Scientist: A tryptophan in a loop of the co-chaperone p23 meets several side chains of our 64-residue helical minibinder.

The p23 target is: MSRSPEVKWAQRIDKVYITVLLPDARDVKVNQEPDGTFTFSATAGAASNFYELKLELFDKVNKEESKINVGVRSIFCVIEKAEKQWWKKLIGGEGKTPHYVKVDWDKWVDEDDDGRPDVDLGGMDFSNFGDMGEPADKTEHAPGDEKIKEASSEDKKETD

The starting binder is: SEEFWKKVAKIFYEFLEEEDRRKFDEMIKRYGLEKGVRKVFNLFKGYDEYKYELLKKKIEELLQ

Predicted complex (target, then binder):
């Protein structure tokens, strides 16, 4: 049985700040597709509960310029918008915003007053989404992560 | 009228979590009662749809 972590978000004209509130998360996988599909999964807590979510964001994003920080209390994502525009909401199209998505008041700015500086990212260790996502590179950086996956085969990927 | 917006603000205050209430007070102080309430209500429409729908329902009940 999976659970949905609380998500807080805020925006600027050119970016979206997404924070997944999940302390001490393990096996974190985060992926952001250019079409706006954001996915997250992790295990957390003493009982090793599985957490996941999928968000269809309002519009397209620039995956290559987007960043992730996996912290002790949360996973913080800076998503670069493909077009500079103010988003009416986080979820695009006819999608309904999930009940676990909340305002990030600490980062929020009023659309009418967008001269507020960007969030200070100093001191944070960021990765690009490719480093955390599932494309092809995740399972190989520690190839022996699960013997079951290799037990089905020792498939010698070019893992280095 | 101001009396209407005071009633709406009371609805907001009763149903918002403490973090939201603090920001709500700030918005009212910054923009005034009517505009502050409108901004927070519209903000929830895009940021926290669950709270938006709850507040919308309570406001509609007030208008009956």
């Amino acid at each position: 049985m999976s659970r949905s972590p609380e998500v807080k978000w805020a925006q600027r004209i050119d970016k979206v700040y997404i924070t997944v509130l999940l302390p001490d998360a393990r096996d974190v996988k985060v992926n952001q597709e250019p079409d706006g599909t954001f996915t997250f999964s992790a295990t957390a807590g003493a009982a090793s509960n599985f957490y996941e979510l999928k968000l269809e964001l309002f519009d397209k994003v620039n995956k290559e310029e987007s960043k992730i920080n996996v912290g002790v209390r949360s996973i913080f994502c800076v998503i670069e918008k493909a077009e500079k525009q103010w988003w009416k909401k986080l979820i695009g199209g006819e999608g309904k915003t999930p009940h676990y998505v909340k305002v990030d008041w600490d980062k929020w700015v009023d659309e009418d007053d967008d001269g507020r500086p960007d969030v200070d990212l100093g001191g944070m260790d960021f990765s690009n989404f490719g480093d955390m996502g599932e494309p092809a590179d995740k399972t190989e950086h520690a190839p022996g992560d699960e013997k079951i996956k290799e037990a089905s085969s020792e498939d010698k990927k070019e893992t280095d | 009228s101001e009396e209407f917006w005071k009633k709406v603000a009371k609805i907001f205050y009763e149903f918002l979590e403490e973090e939201d209430r603090r920001k709500f007070d700030e918005m009212i102080k910054r923009y005034g009662l009517e505009k502050g309430v409108r901004k927070v209500f519209n903000l929830f429409k895009g940021y926290d749809e669950y709270k938006y729908e709850l507040l919308k329902k309570k406001i509609e009940e007030l208008l009956q």

Colleague: That is target W105, which forms a hydrophobic patch with V103 and W108. None of these binders has been made or assayed, so structures and binding effects alike are predictions.

Scientist: With the starting design as the baseline, is L43->Y a stronger binder or a weaker one?

Colleague: Weaker, by prediction. Binder L43, in helix 3, rests against target V103, W105 and W108. The tyrosine candidate has no reliable placement, so crowding by the ring is only an inference.

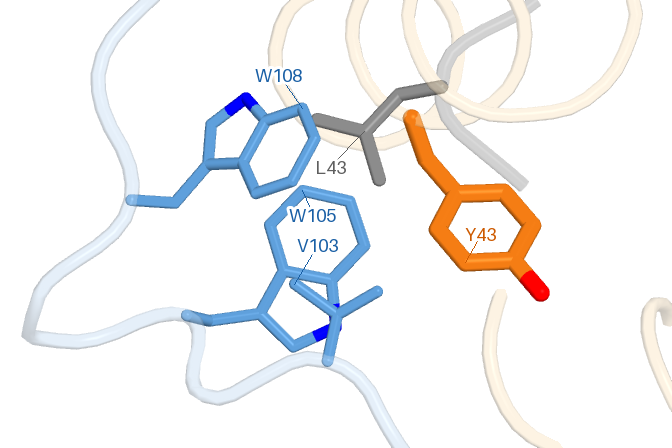
L43->Y, with the old side chain gray, the new one orange, and target V103, W105 and W108 blue. These views use one predicted model apiece and draw its polar contacts as dashes; the text counts only contacts that most of the models share.

Scientist: How would you classify L43->F with F44->Y?

Colleague: As affinity-reducing in the predictions. Binder F44 lies beside L43, against target V103 and W105, and with both replaced the docking is uncertain. Extra bulk may fit poorly here, but neither substitution can be blamed alone.

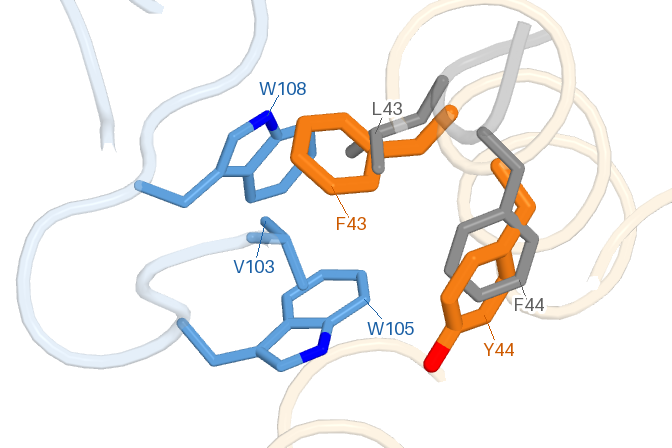
L43->F and F44->Y beside target V103, W105 and W108.

Scientist: Would E34->R with Y47->H improve our hit?

Colleague: No, it is a predicted setback. In helix 3, binder E34 has no lasting target contact, whereas Y47 touches target W9, V103 and W108 and hydrogen-bonds to Q11. No dependable pose emerges. Losing the tyrosine seems the likelier cause, though the pair cannot establish that.

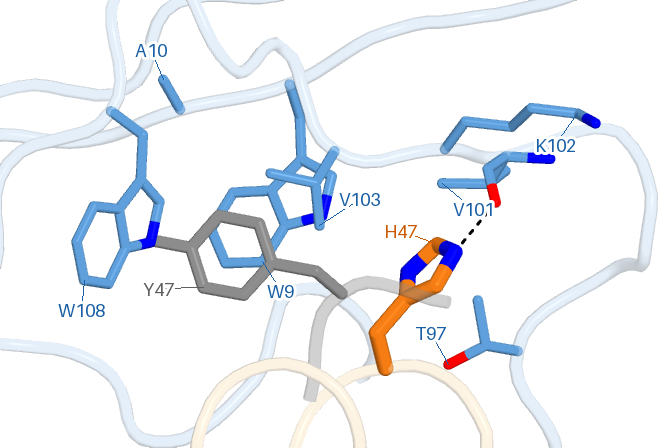
Y47->H among target residues including W9, V103 and W108.

Scientist: Would I regret ordering Y47->V?

Colleague: Probably, as predicted binding gets worse. Valine lacks the ring that reaches the target's tryptophans and the hydroxyl available to Q11, which may be why this candidate finds no clear binding position.

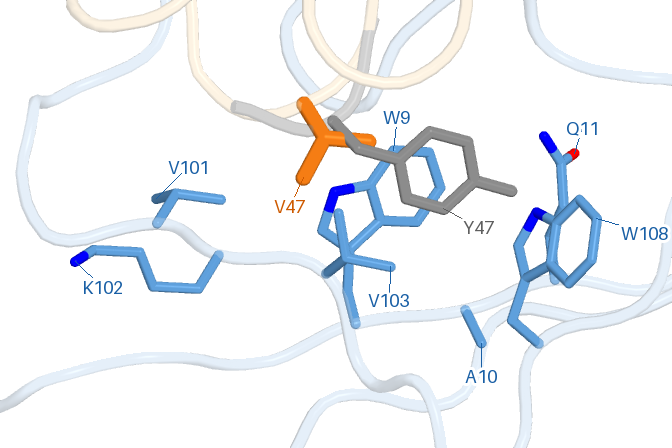
Y47->V laid onto the earlier design's pose, near target W9, Q11, V103 and W108.

Scientist: Is L43->V stronger or weaker than the baseline?

Colleague: Far stronger, by prediction, and it becomes the baseline. Valine keeps the contacts with target V103, W105 and W108. Binder Y47 now also lies against target Q11, binder D48 meets target K102, and binder E49 hydrogen-bonds to target T97. The shorter side chain plausibly lets its neighbors settle closer.

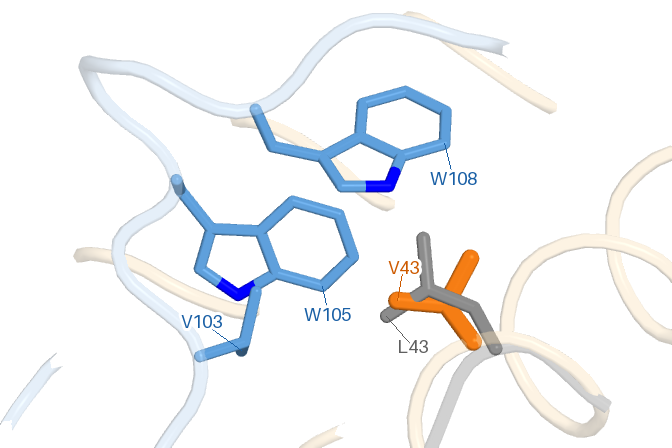
L43->V, with the old binder laid onto the new pose, beside target V103, W105 and W108.

Scientist: How do you classify R38->I with G46->R?

Colleague: As predicted to enhance affinity, so both join the baseline. Binder position 38 makes no persistent contact either way. G46, also in helix 3, only grazes the target, while arginine lies along target W87 and K88, hydrogen-bonds to the W87 backbone and forms a salt bridge with E111. That suggests R46 matters more, though its effect is not isolated.

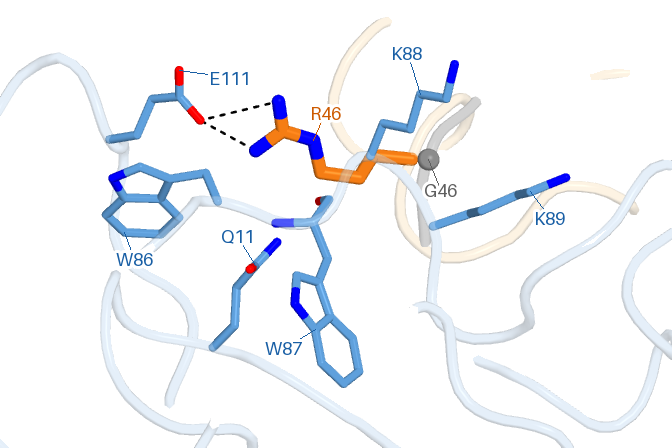
G46->R near target W87, K88 and E111.

Scientist: Would switching to F44->I with Y50->T be an improvement?

Colleague: No, a setback is expected. Binder F44 presses against target W105, whereas isoleucine only brushes the patch. Binder position 50, in helix 4, still touches target H99. Elsewhere, binder E17, E19 and V43 lose their contacts with target K102, W105 and V103, respectively. The smaller side chains may loosen the fit.

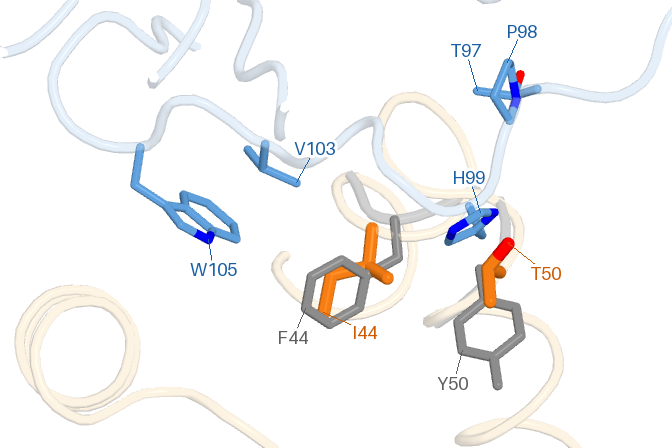
F44->I and Y50->T with target H99, V103 and W105.

Scientist: Would I regret K23->R with K51->E?

Colleague: Probably, since predicted binding is far worse. In helix 2, binder R23 retains the packing against target W105 and W108 and adds hydrogen bonds to their backbones. In helix 4, binder E51 replaces a like-charge encounter with target K102 with a salt bridge. Other contacts appear too, although binder E17 loses target K102 and binder E19 loses target W105. These largely attractive changes do not explain the drop.

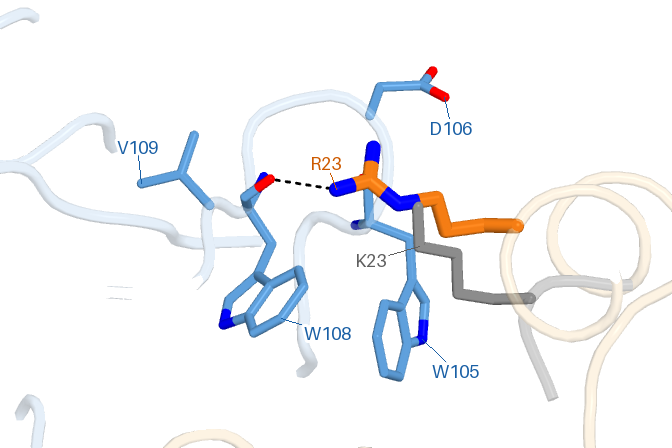
K23->R beside target W105, D106, W108 and V109.

Scientist: Does K45->R make a stronger binder or a weaker one?

Colleague: Neither; it is predicted to bind equivalently. This helix 3 position has no sustained target contact with either side chain, and the baseline keeps lysine.

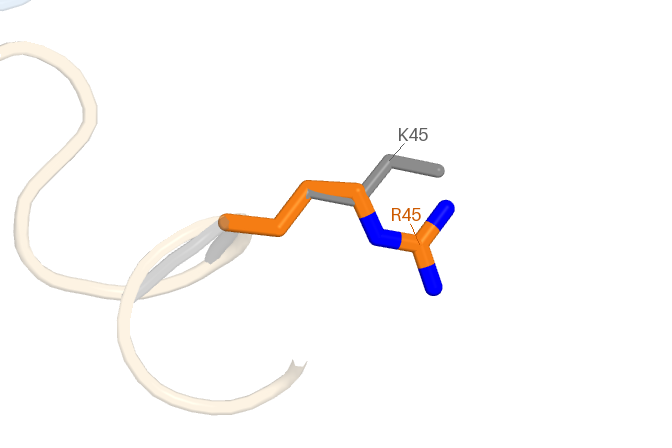
K45->R, with no target residue close enough to draw.

Scientist: Where would you class V43->M with Y47->V?

Colleague: As sharply reducing predicted affinity. Binder V43 fits the hydrophobic patch, while baseline Y47 touches target W9, A10, Q11, V103 and W108, with a hydrogen bond to Q11 and a backbone hydrogen bond to W9. The candidate has no trustworthy pose. Lengthening one side chain and shortening the other may spoil both fits.

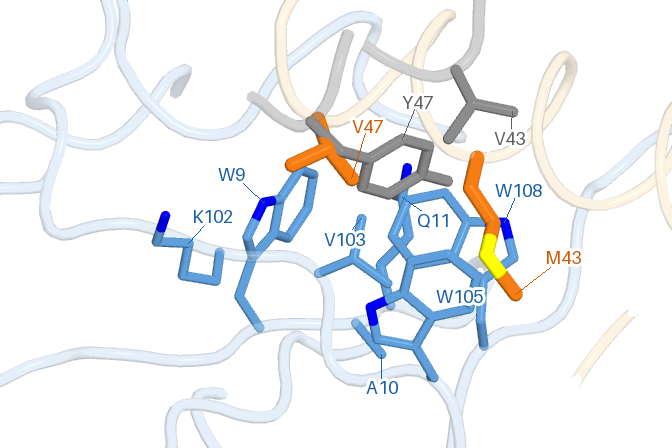
V43->M and Y47->V among target W9, Q11, V103, W105 and W108.

Scientist: Would Y47->F improve on the baseline?

Colleague: No, it is a large predicted setback. Phenylalanine keeps the ring and removes only the hydroxyl, yet the binder can no longer be placed with confidence. I infer that the hydrogen bond to target Q11 matters, and that aromatic packing alone is insufficient.

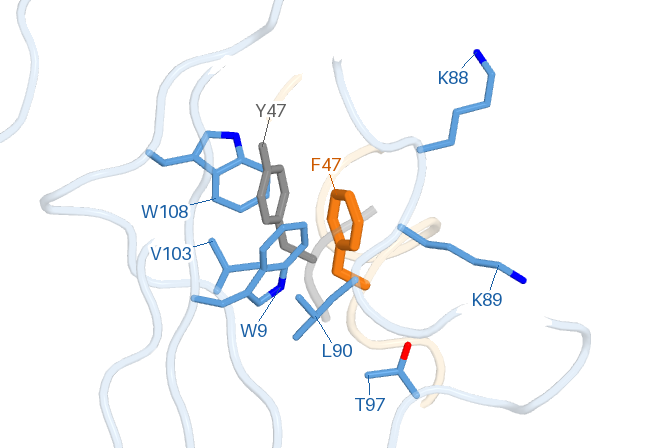
Y47->F near target W9, L90, V103 and W108.

Scientist: Is Y47->I an order I'd regret?

Colleague: Probably; computed binding gets much worse. The bound arrangement is unresolved. Isoleucine is hydrophobic, but it offers neither a flat ring for target W9 and W108 nor a polar tip for Q11.

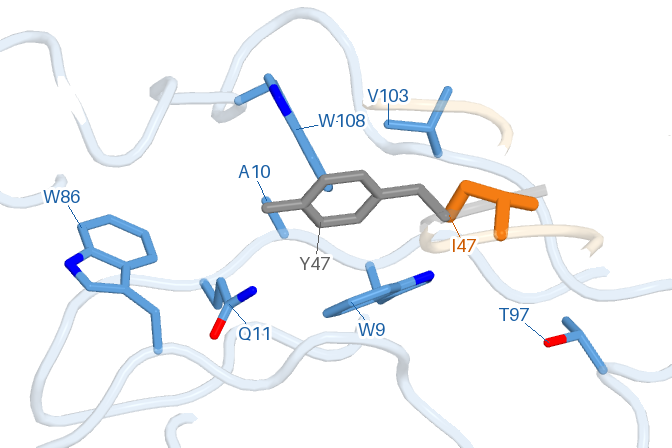
Y47->I near target W9, Q11, V103 and W108.

Scientist: Which describes A9->R, stronger or weaker?

Colleague: Neither, as modelled binding is about the same. Binder position 9, in helix 1, has no regular target partner before or after. Binder V43 loses its contact with target V103 at no evident cost, and the baseline stands.

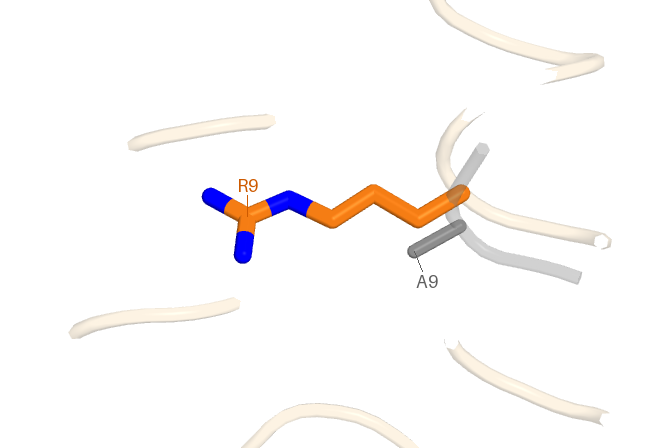
A9->R, with no target residue near enough to show.

Scientist: Is Y50->F enhancing, reducing or neutral?

Colleague: Neutral for predicted affinity. Either ring sits against target H99, so this hydroxyl appears dispensable, unlike that of binder Y47. The baseline retains Y50.

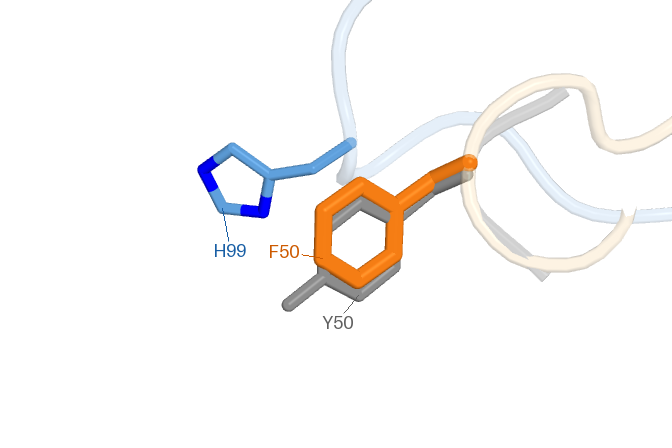
Y50->F beside target H99.

Scientist: Would K10->E with K51->I improve our hit?

Colleague: No, the predictions make it a lateral change. Binder position 10, in helix 1, has no stable contact either way. I51 removes a positive charge near target K102, and binder F44 gains target V103, but binder E17 loses its salt bridge to K102. These effects may cancel, and neither substitution is kept.

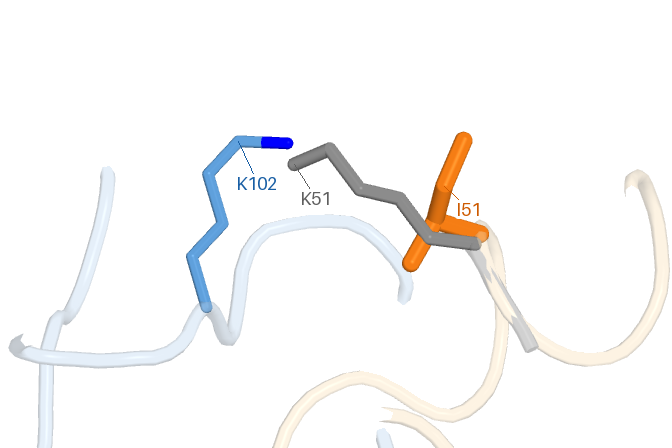
K51->I near target K102.

Scientist: Would I regret ordering F44->Y with Y47->I?

Colleague: Probably, with far weaker binding expected. Baseline F44 covers target W105 and Y47 engages the strand from W9 to Q11, but this candidate has no convincing pose. Y47->I already fares badly alone, so we learn little about F44->Y.

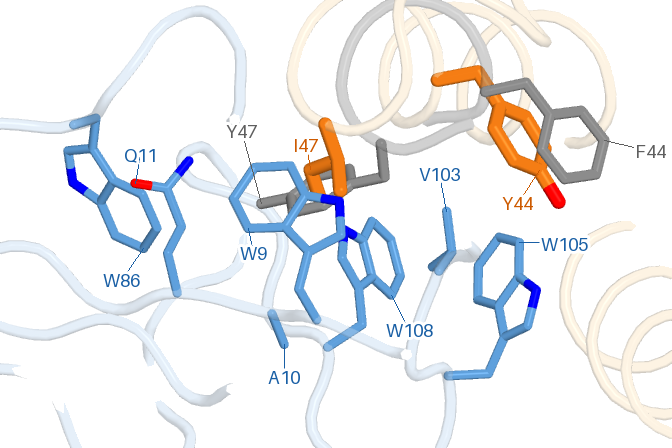
F44->Y and Y47->I among target W9, Q11, V103, W105 and W108.

Scientist: Is R46->K stronger or weaker?

Colleague: Neither; predicted binding is equivalent. Lysine keeps the packing against target K88 and the salt bridge to E111 but gives up W87, while binder K39 gains a salt bridge to target D112. A long, positive side chain may be enough. R46 stays.

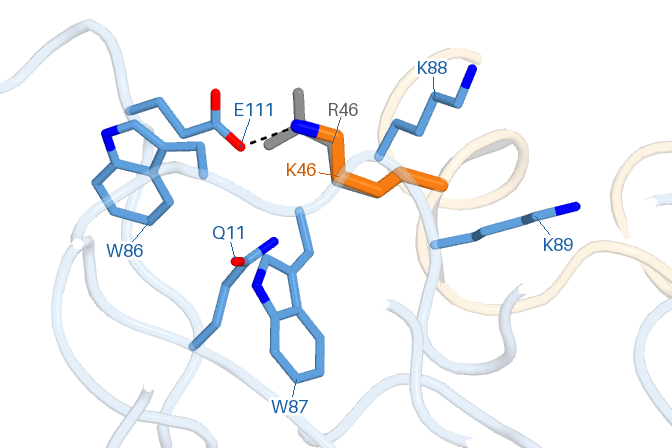
R46->K near target W87, K88 and E111.

Scientist: How would you classify K51->I alone?

Colleague: As neutral in the predictions, leaving the baseline unchanged. The like charge beside target K102 disappears, but so does the salt bridge from binder E17 to that lysine, possibly offsetting the relief.

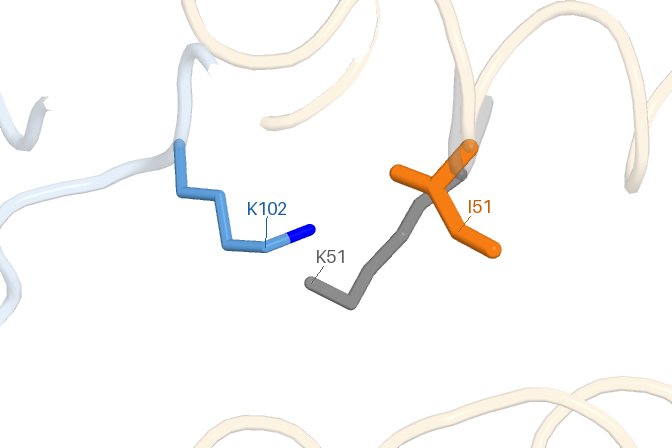
K51->I beside target K102.

Scientist: Would swapping the baseline for V43->K help?

Colleague: No, it is a major predicted setback. Valine nestles against target V103, W105 and W108, whereas the lysine candidate cannot be docked reliably. Burying a long, charged side chain there is probably costly.

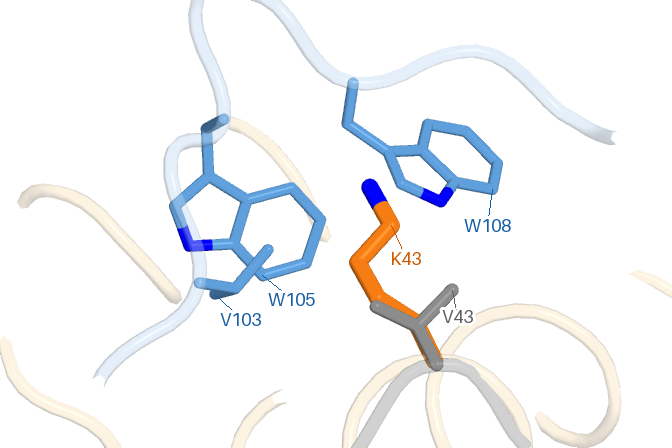
V43->K beside target V103, W105 and W108.

Scientist: Which design is best overall?

Colleague: The one carrying L43->V, R38->I and G46->R. It has a confidently modelled interface and is predicted to bind far better than the start.

Its sequence is: SEEFWKKVAKIFYEFLEEEDRRKFDEMIKRYGLEKGVIKVFNVFKRYDEYKYELLKKKIEELLQ

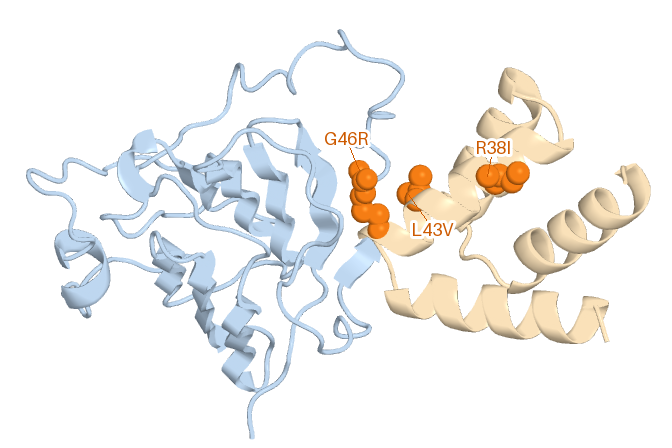
The final complex, with the target pale blue, the binder pale orange, and side chains that differ from the start as orange spheres.

Scientist: What does this target want from a binder?

Colleague: The predictions favor an interface centered on helix 3. Binder position 43 suits a small hydrophobic side chain, valine, against target V103, W105 and W108. Binder position 47 calls for tyrosine, apparently for both its ring and its hydrogen bond to target Q11. Arginine or lysine at binder 46 pairs with target E111. Binder F44 and K23 seem worth keeping beside target W105, though that evidence comes from paired substitutions, and binder 50 accepts tyrosine or phenylalanine against target H99.

They disfavor bulky or charged residues at binder 43 and every replacement tried for Y47. They also caution against trusting extra salt bridges and hydrogen bonds, since a candidate can gain both and still be predicted to bind far more weakly.